This review covers a 70-residue minibinder designed against the chemotaxis protein CheX from a Bacillota bacterium. CheX proteins are known as phosphatases of the chemotaxis signalling protein CheY. The target chain, which may be one domain of the full protein, was:

Target: MKAEFINPFASAVVMVFQKEFGMNVMRASLALQQGPLKGADVNTIIGVTGQLEGQVIYTFEERVALRIASALMGEPVEELNELAKSAVAELGNIITGNAAIGLSENGYNCILTPPTLLTGKELIVTTFTPVLNVPFTTDFGVVTAHVALREKS

The starting design was:

Starting binder: MPPFSDFRLVSAEPKVPNQEDGGRALFLVVLRARDERGEEWNVARFLQLRVDVTDAEAKRAAEAAVRAAQ

Predicted complex (target, then binder):
Amino acid sequence: MKAEFINPFASAVVMVFQKEFGMNVMRASLALQQGPLKGADVNTIIGVTGQLEGQVIYTFEERVALRIASALMGEPVEELNELAKSAVAELGNIITGNAAIGLSENGYNCILTPPTLLTGKELIVTTFTPVLNVPFTTDFGVVTAHVALREKS
Amino acid sequence: MPPFSDFRLVSAEPKVPNQEDGGRALFLVVLRARDERGEEWNVARFLQLRVDVTDAEAKRAAEAAVRAAQ
């Protein structure tokens, strides 16, 4: 898994959190895992095709999702209702747009899907590559990017 | 990952067409399946499929992808 595939998604998280929340986030230790990804409370899934193929998933606990939604909506949000889910999905869409620009700048022309938000830990996302887990410490809690991409040959 | 059984299709939704493959799109396919312990899971995968794919074909393609990932 090349840094050229990972850095655009990691940089997108950092830039979007700064832009949307005025928040500096810190990337924590990377971890490579084999096999499929178990879901967290909230999972934002992005499909990738073109010169790269695979998936990128952003995961976080429900309380982190509620803090994100509260910040985006400008009022306290105490349950992950449809409006809160829509707000979190919009954050994912902004991250995806920034990541797509970064991939293009690195020479990878890809189509990225709009993010699909799936809730619940009873989720498995299958991959055909190892998954690089990129955790970020934020003021809301931990947000993790899971990158499972390969070059299309 | 332990093997899954009893696959049922939950959804197969096209997310972006892949214009260069002519009539194909990137689908998010979600299956419901049972693990060795009897616990049920939603098992999700993006797949390139024809825009006119049937539910049976989408289910079959997703099952094959899940088994290949093991």

Nothing here was tested in a lab: the structures are computed, and each effect was called from how a structure prediction model rated the interface.

In the starting model, the binder laid three strands against the target. Strand 3 was the most engaged. The backbones of binder N42 and A44 hydrogen-bonded with the target backbone at E122, I124 and T126, while V43 rested on I124. At the start of that strand, W41 covered K38, E122 and I124 of the target. Near its end, R45 touched F128, and F46 reached into a patch formed by I45, I46, G47, Q55 and T113, with its backbone also bonded to Q55.

Strands 1 and 2 covered the neighboring surface. K15 touched T113 and hydrogen-bonded to T116, V16 sat against I111 and T113, L26 met G47, T49 and T113, and L28 met T116. R32 formed a salt bridge with target E122, and M1, in a loop, leaned on P36. The site was therefore mixed: greasy residues and threonines, with charged residues around them.

## W41Y

The first mutant carried W41Y, at the start of strand 3. It was a better predicted binder than the starting design and became the best design so far. W41 had covered K38, E122 and I124 of the target; Y41 kept E122 and I124 but let go of K38. The salt bridge between binder R32 and target E122 also disappeared. Contacts alone do not explain the gain, since the mutant had fewer of them. Perhaps a smaller aromatic ring with a polar hydroxyl simply suited this partly charged spot better than the bulky indole.

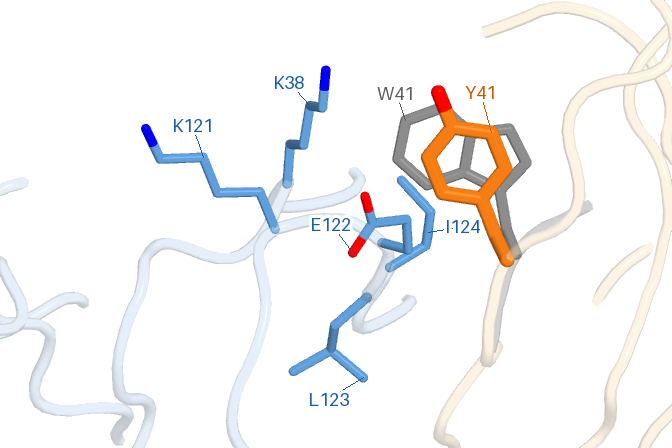
Close-up of W41Y, with the old side chain in gray, the new one in orange and target residues K38, K121, E122, L123 and I124 in blue. Dashes in these pictures mark polar contacts in a single prediction; only those that persist from model to model count as bonds in the text.

## Y41L

The next mutant changed the same position again, with Y41L. This mutation was computed to be unfavorable, so Y41 stayed. Leucine still touched both E122 and I124, the same two target residues as tyrosine. What it lacked was the aromatic ring and the hydroxyl, and one or both probably mattered here. Tryptophan, which is aromatic but larger and without a hydroxyl, had also been rated below tyrosine.

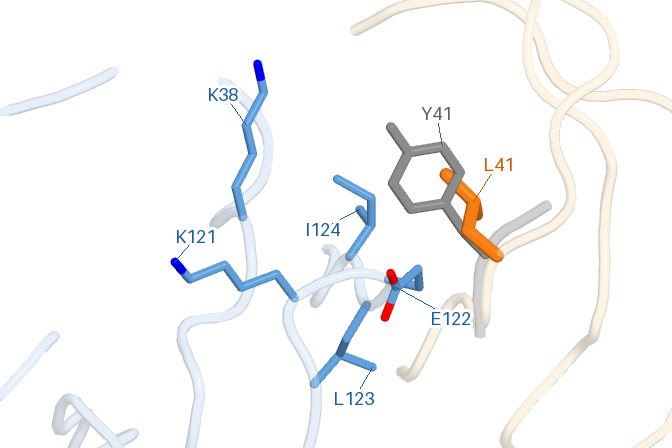
Close-up of Y41L beside target residues K38, E122 and I124, with K121 and L123 also drawn.

## N42E

One residue along strand 3, this mutant carried N42E. Predicted affinity was about unchanged, and the best design so far kept N42. In both versions the residue's backbone hydrogen-bonded with the target backbone at E122 and I124, and neither side chain had a listed contact of its own. The likely reason for the flat result is that this position works through its backbone, which the mutation left in place. Even an added negative charge near target E122 carried no visible cost.

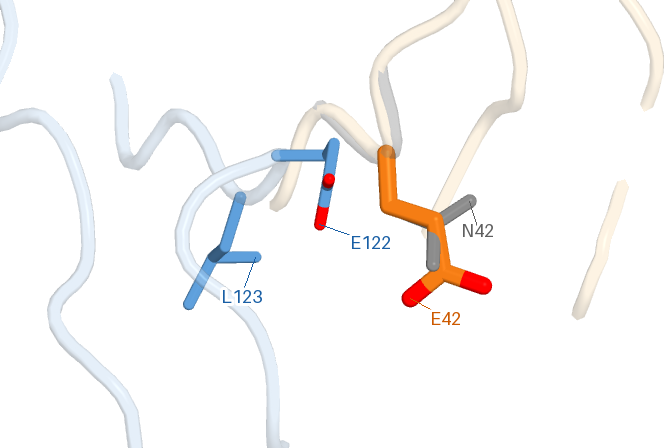
Close-up of N42E beside target residues E122 and L123.

## L26F

This mutant moved to strand 2 with L26F. It was predicted to bind far worse and was dropped. In the best design so far, L26 touched target residues G47 and T49; F26 kept only T49. Nearby, binder Q48 lost its hydrogen bond to T49. Phenylalanine is as greasy as leucine but bulkier, so the space here was probably too tight for the ring.

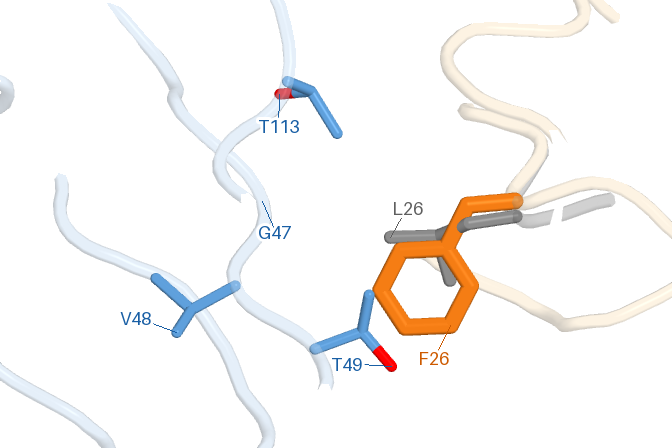
Close-up of L26F beside target residues G47, V48, T49 and T113.

## K15R

On strand 1, this mutant swapped one positive side chain for another, K15R. The mutation was expected to hurt, and K15 was retained. Arginine reproduced what lysine had done, touching T113 and hydrogen-bonding to T116, and binder L26 even picked up a contact with T113. The contacts therefore give no explanation for the loss. Arginine's larger, flatter head group may have fitted less well, but that is only a guess.

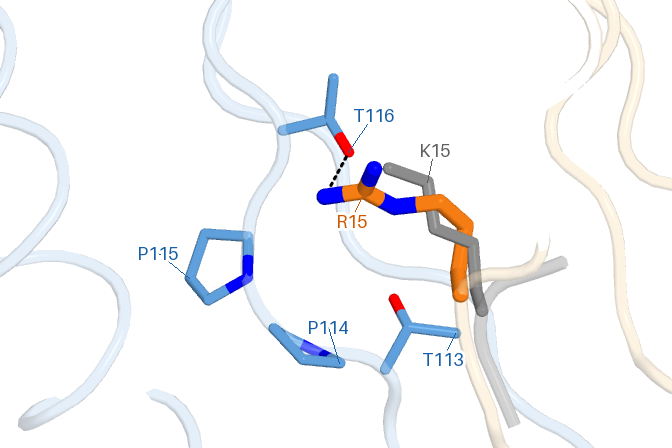
Close-up of K15R beside target residues T113, P114, P115 and T116.

## G22P

This mutant carried G22P, in the loop between strands 1 and 2. It was a better predicted binder and became the best design so far. Neither glycine nor proline had a steady contact with the target. Elsewhere, the model lost the contact of L26 with G47 and the hydrogen bond from Q48 to T49, so the gain cannot be read from the contacts. Proline is much more rigid than glycine, and a stiffer loop may have held the neighboring strands more firmly, though nothing in the interface demonstrates it.

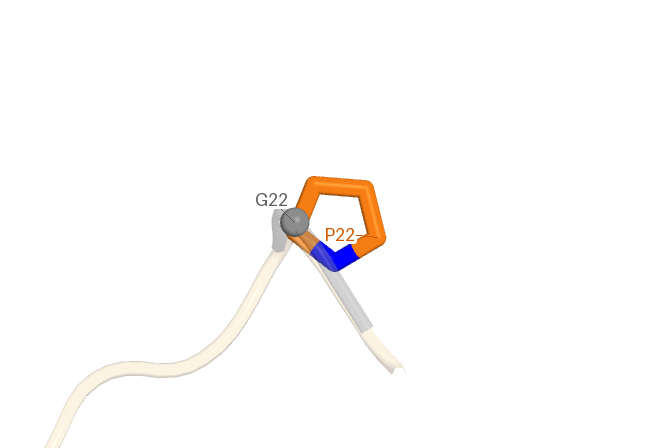
Close-up of G22P, where no target residue is close enough to be drawn.

## L26D

Position 26 came up again, this time as L26D. Predicted affinity decreased sharply, and L26 stayed. In the best design so far, the leucine made only light contact with T49 and T113. Aspartate touched T49 more firmly, and binder F46 gained T113, but the salt bridge between binder E20 and target K152 was lost. The likeliest problem is the exchange of a greasy side chain for a charged one. Along with L26F, this suggests a position sensitive to both size and polarity, despite leucine's modest contacts.

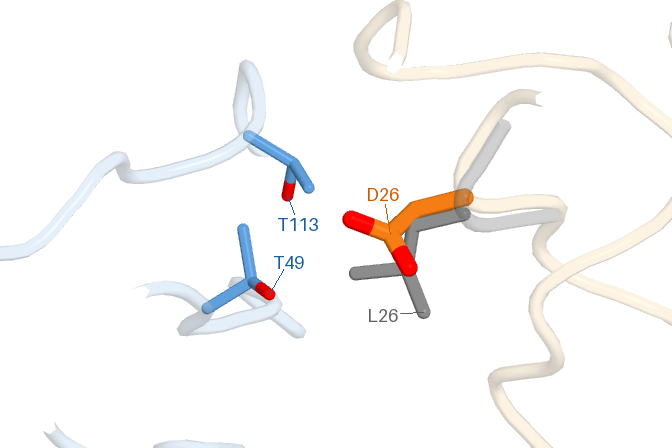
Close-up of L26D beside target residues T49 and T113.

## A44V

Back in strand 3, this mutant enlarged a small side chain with A44V. It was predicted to bind about as well as the best design so far, which was left unchanged. A44 had contributed through its backbone, hydrogen-bonded to I124 and T126. V44 kept all of that and added side-chain contacts with L123 and V125. Those extra greasy contacts brought no computed benefit; possibly the backbone pairing already supplied most of what this position had to offer.

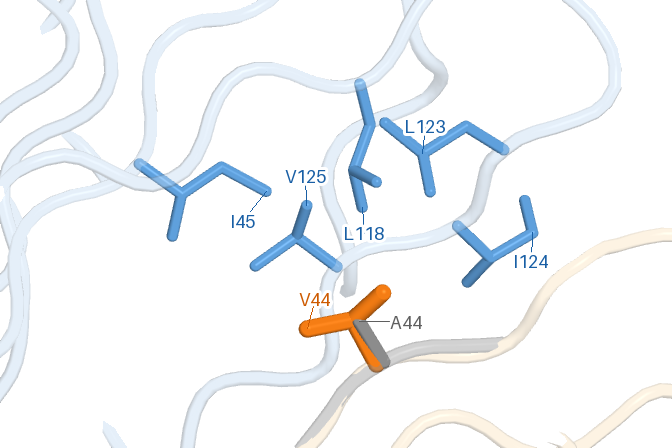
Close-up of A44V beside target residues I45, L118, L123, I124 and V125.

## V66W

This mutant placed a large aromatic residue on the binder's helix, V66W. The computed effect was neutral, so V66 remained. The valine had only grazed T126, whereas the tryptophan lay against P36, I124 and T126, and binder F4 gained a contact with I124. More contact did not translate into a better prediction. One possible reason is that the benefit of the larger surface was offset by the cost of exposing or ordering such a bulky side chain.

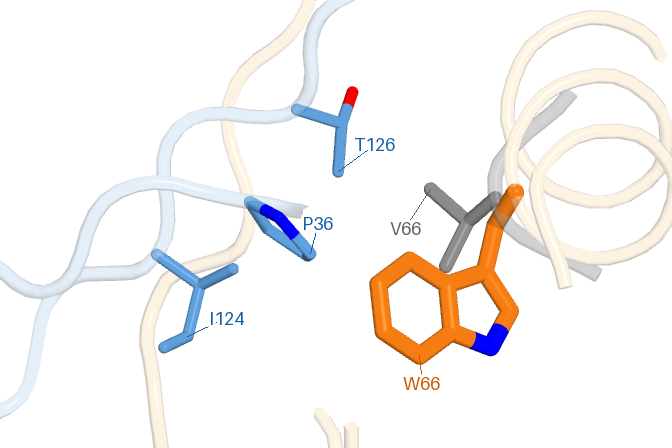
Close-up of V66W beside target residues P36, I124 and T126.

## A44D

At position 44, this mutant tried an acidic side chain, A44D. The mutation was computed to be strongly unfavorable, and A44 was kept. The model no longer placed the binder on the target with any confidence, so there are no new contacts to compare with the alanine's backbone bonds to I124 and T126. Aspartate's charge probably sat badly beside the greasy L123 and V125, the residues that valine had touched from the same position.

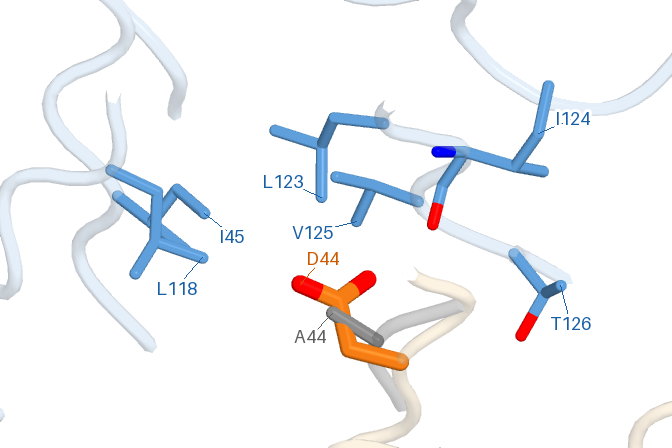
A44D laid onto the earlier design's pose, beside target residues I45, L118, L123, I124, V125 and T126.

## E40D

Just ahead of Y41 in strand 3, this mutant shortened an acidic side chain with E40D. Predicted affinity barely moved, and E40 stayed. Both versions only brushed target E122, while L26 regained a contact with G47. With the charge unchanged and so little contact at stake, a flat result is unsurprising.

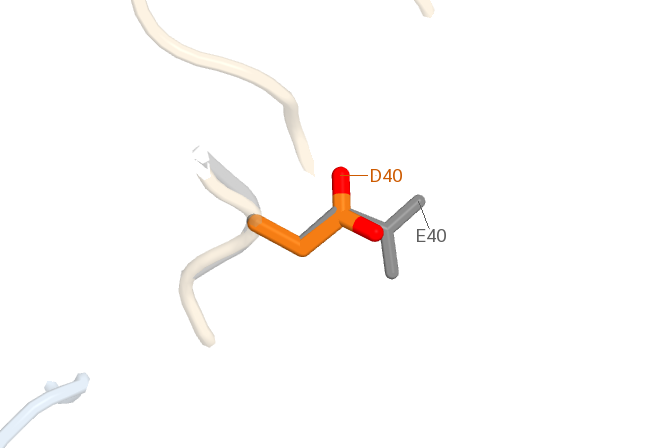
Close-up of E40D, where no target residue is close enough to be drawn.

## V16R

In strand 1, this mutant replaced a greasy residue with a long, charged one, V16R. It was a poorer predicted binder, and V16 was kept. The valine had sat against I111 and T113. The arginine held on to I111, lost T113, and gained a side-chain hydrogen bond to the backbone of L112. Farther away, binder R45 lost its hydrogen bond to T126. The new bond evidently did not make up for the change, perhaps because a charged side chain is a poor match for greasy I111.

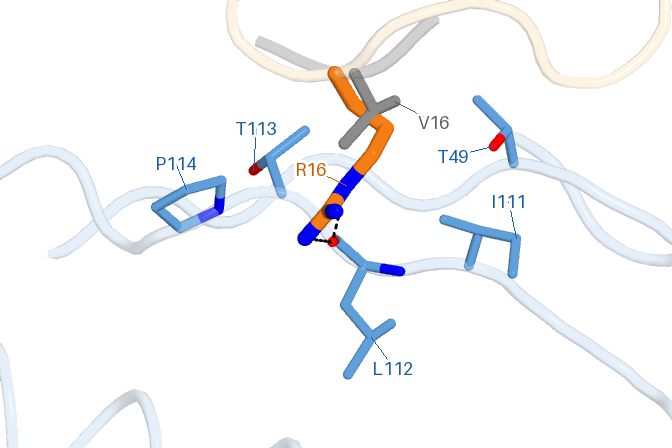
Close-up of V16R beside target residues T49, I111, L112, T113 and P114.

## A44N

This mutant returned to position 44 with a polar but uncharged side chain, A44N. It was predicted to bind far worse, and the alanine remained. As with aspartate, the model gave no trustworthy placement of the binder, so contacts cannot be compared. Since asparagine carries no charge, charge alone cannot account for both failures. Polarity next to the greasy L123 and V125 is the simplest explanation that also fits the tolerated valine.

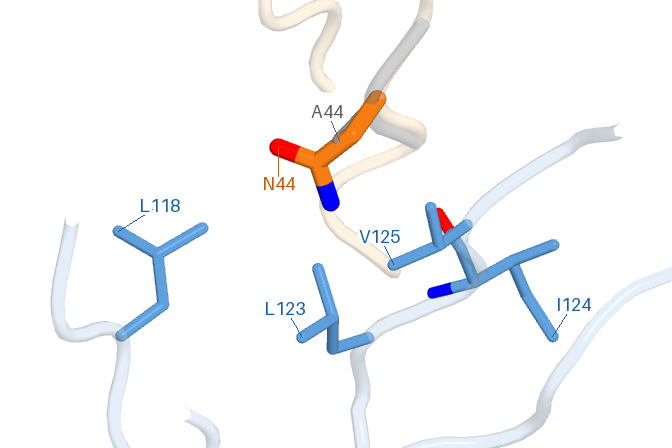
A44N laid onto the earlier design's pose, beside target residues L118, L123, I124 and V125.

## R45K

Next along strand 3, this mutant kept the positive charge but changed its carrier, R45K. It was computed to be neutral, and R45 stayed. The arginine had hydrogen-bonded to T126 and rested against it; the lysine only grazed that threonine. The salt bridge between binder E20 and target K152 was lost as well. That these losses cost nothing suggests that the arginine's grip on T126 had been worth little in the prediction.

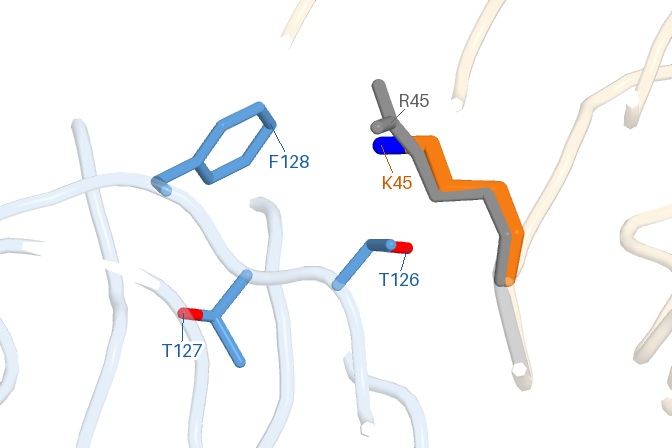
Close-up of R45K beside target residues T126, T127 and F128.

## V16A

This mutant trimmed position 16 with V16A. Predicted affinity held steady, and the best design so far kept its valine. V16 had rested on I111 and T113; A16 made only light contact with both, while L26 gained G47. A small greasy residue was apparently sufficient here, in contrast to the charged arginine tried earlier.

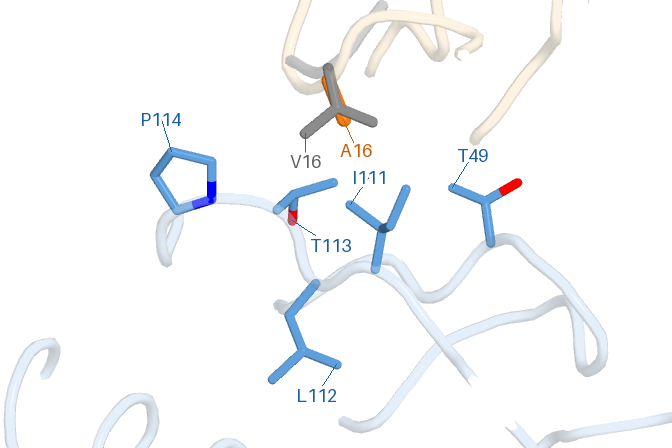
Close-up of V16A beside target residues T49, I111, L112, T113 and P114.

## R45Q

This mutant removed the positive charge at position 45 with R45Q. The mutation was expected to help, and it was carried forward into a new best design so far. Q45 kept the hydrogen bond to T126 but gave up the arginine's broader contact with that residue. A neutral polar side chain may simply suit a threonine better than a charged one. That would also fit the lysine result, where the charge stayed and nothing improved.

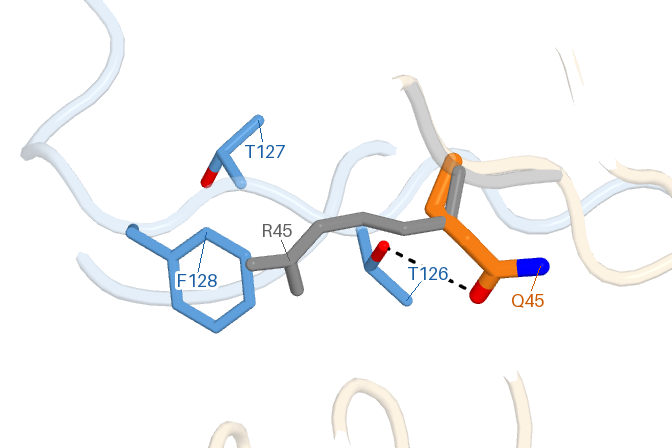
Close-up of R45Q beside target residues T126, T127 and F128.

## R8E

The last mutant reversed a charge on strand 1, R8E. It was predicted to bind about equally well, and R8 was retained. Neither side chain had a steady contact with the target, so there was little for the mutation to disturb.

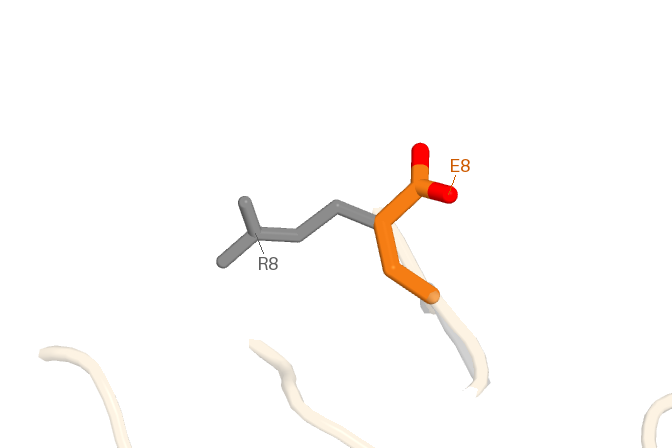
Close-up of R8E, where no target residue is close enough to be drawn.

## The final design

The overall best was the R45Q mutant, which carried W41Y/G22P/R45Q relative to the start:

Final binder: MPPFSDFRLVSAEPKVPNQEDPGRALFLVVLRARDERGEEYNVAQFLQLRVDVTDAEAKRAAEAAVRAAQ

It was predicted to bind far better than the starting design, with a confidently modelled interface. Strand 3 still paired with the target backbone through N42 and A44. Y41 touched E122 and I124, Q45 hydrogen-bonded to T126, and F46 filled the patch of I45, I46, G47 and Q55. K15, V16, L26 and L28 covered I111, T49, T113 and T116. In the loops, M1 now reached I124 and T126 as well as P36, and Q19 touched I111.

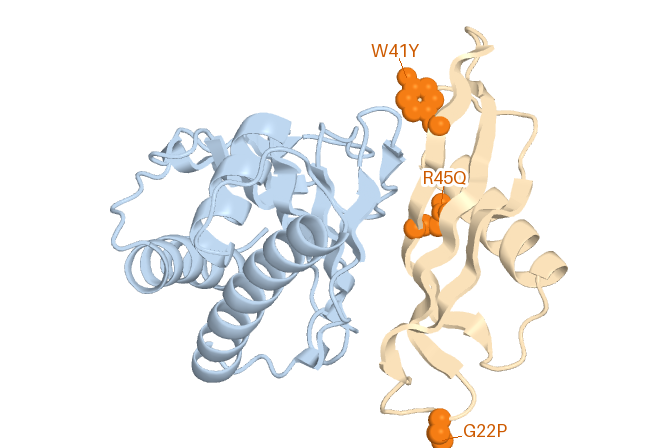
The whole final complex, with the target in pale blue, the binder in pale orange and the side chains that differ from the start as orange spheres.

## What this target wants from a binder

The predictions favor a strand that pairs with the target backbone from E122 to T126. Within it, position 44 should stay small or modestly greasy: alanine and valine were rated alike, while aspartate and asparagine were strongly disfavored. Position 42 is more forgiving, since its contribution appears to come from the backbone.

At position 41, beside E122 and I124, tyrosine was favored over both tryptophan and leucine. At position 45, beside T126, neutral glutamine was favored over arginine, and lysine was no improvement.

On the neighboring strands, position 26 calls for leucine, as both a bulkier ring and an acid were heavily penalized. Position 16 wants a small greasy residue facing I111 and T113, not a charged one. Lysine was preferred to arginine at position 15, for reasons the contacts leave open. F46 fills a greasy patch and was never varied, so its importance is inferred only from its contacts.

Proline at position 22 was favored without touching the target, so loops away from the interface deserve attention too. Finally, added contact is a weak guide on its own: V66W and A44V both gained contacts without a better prediction, while W41Y and R45Q gave some up and were rated higher.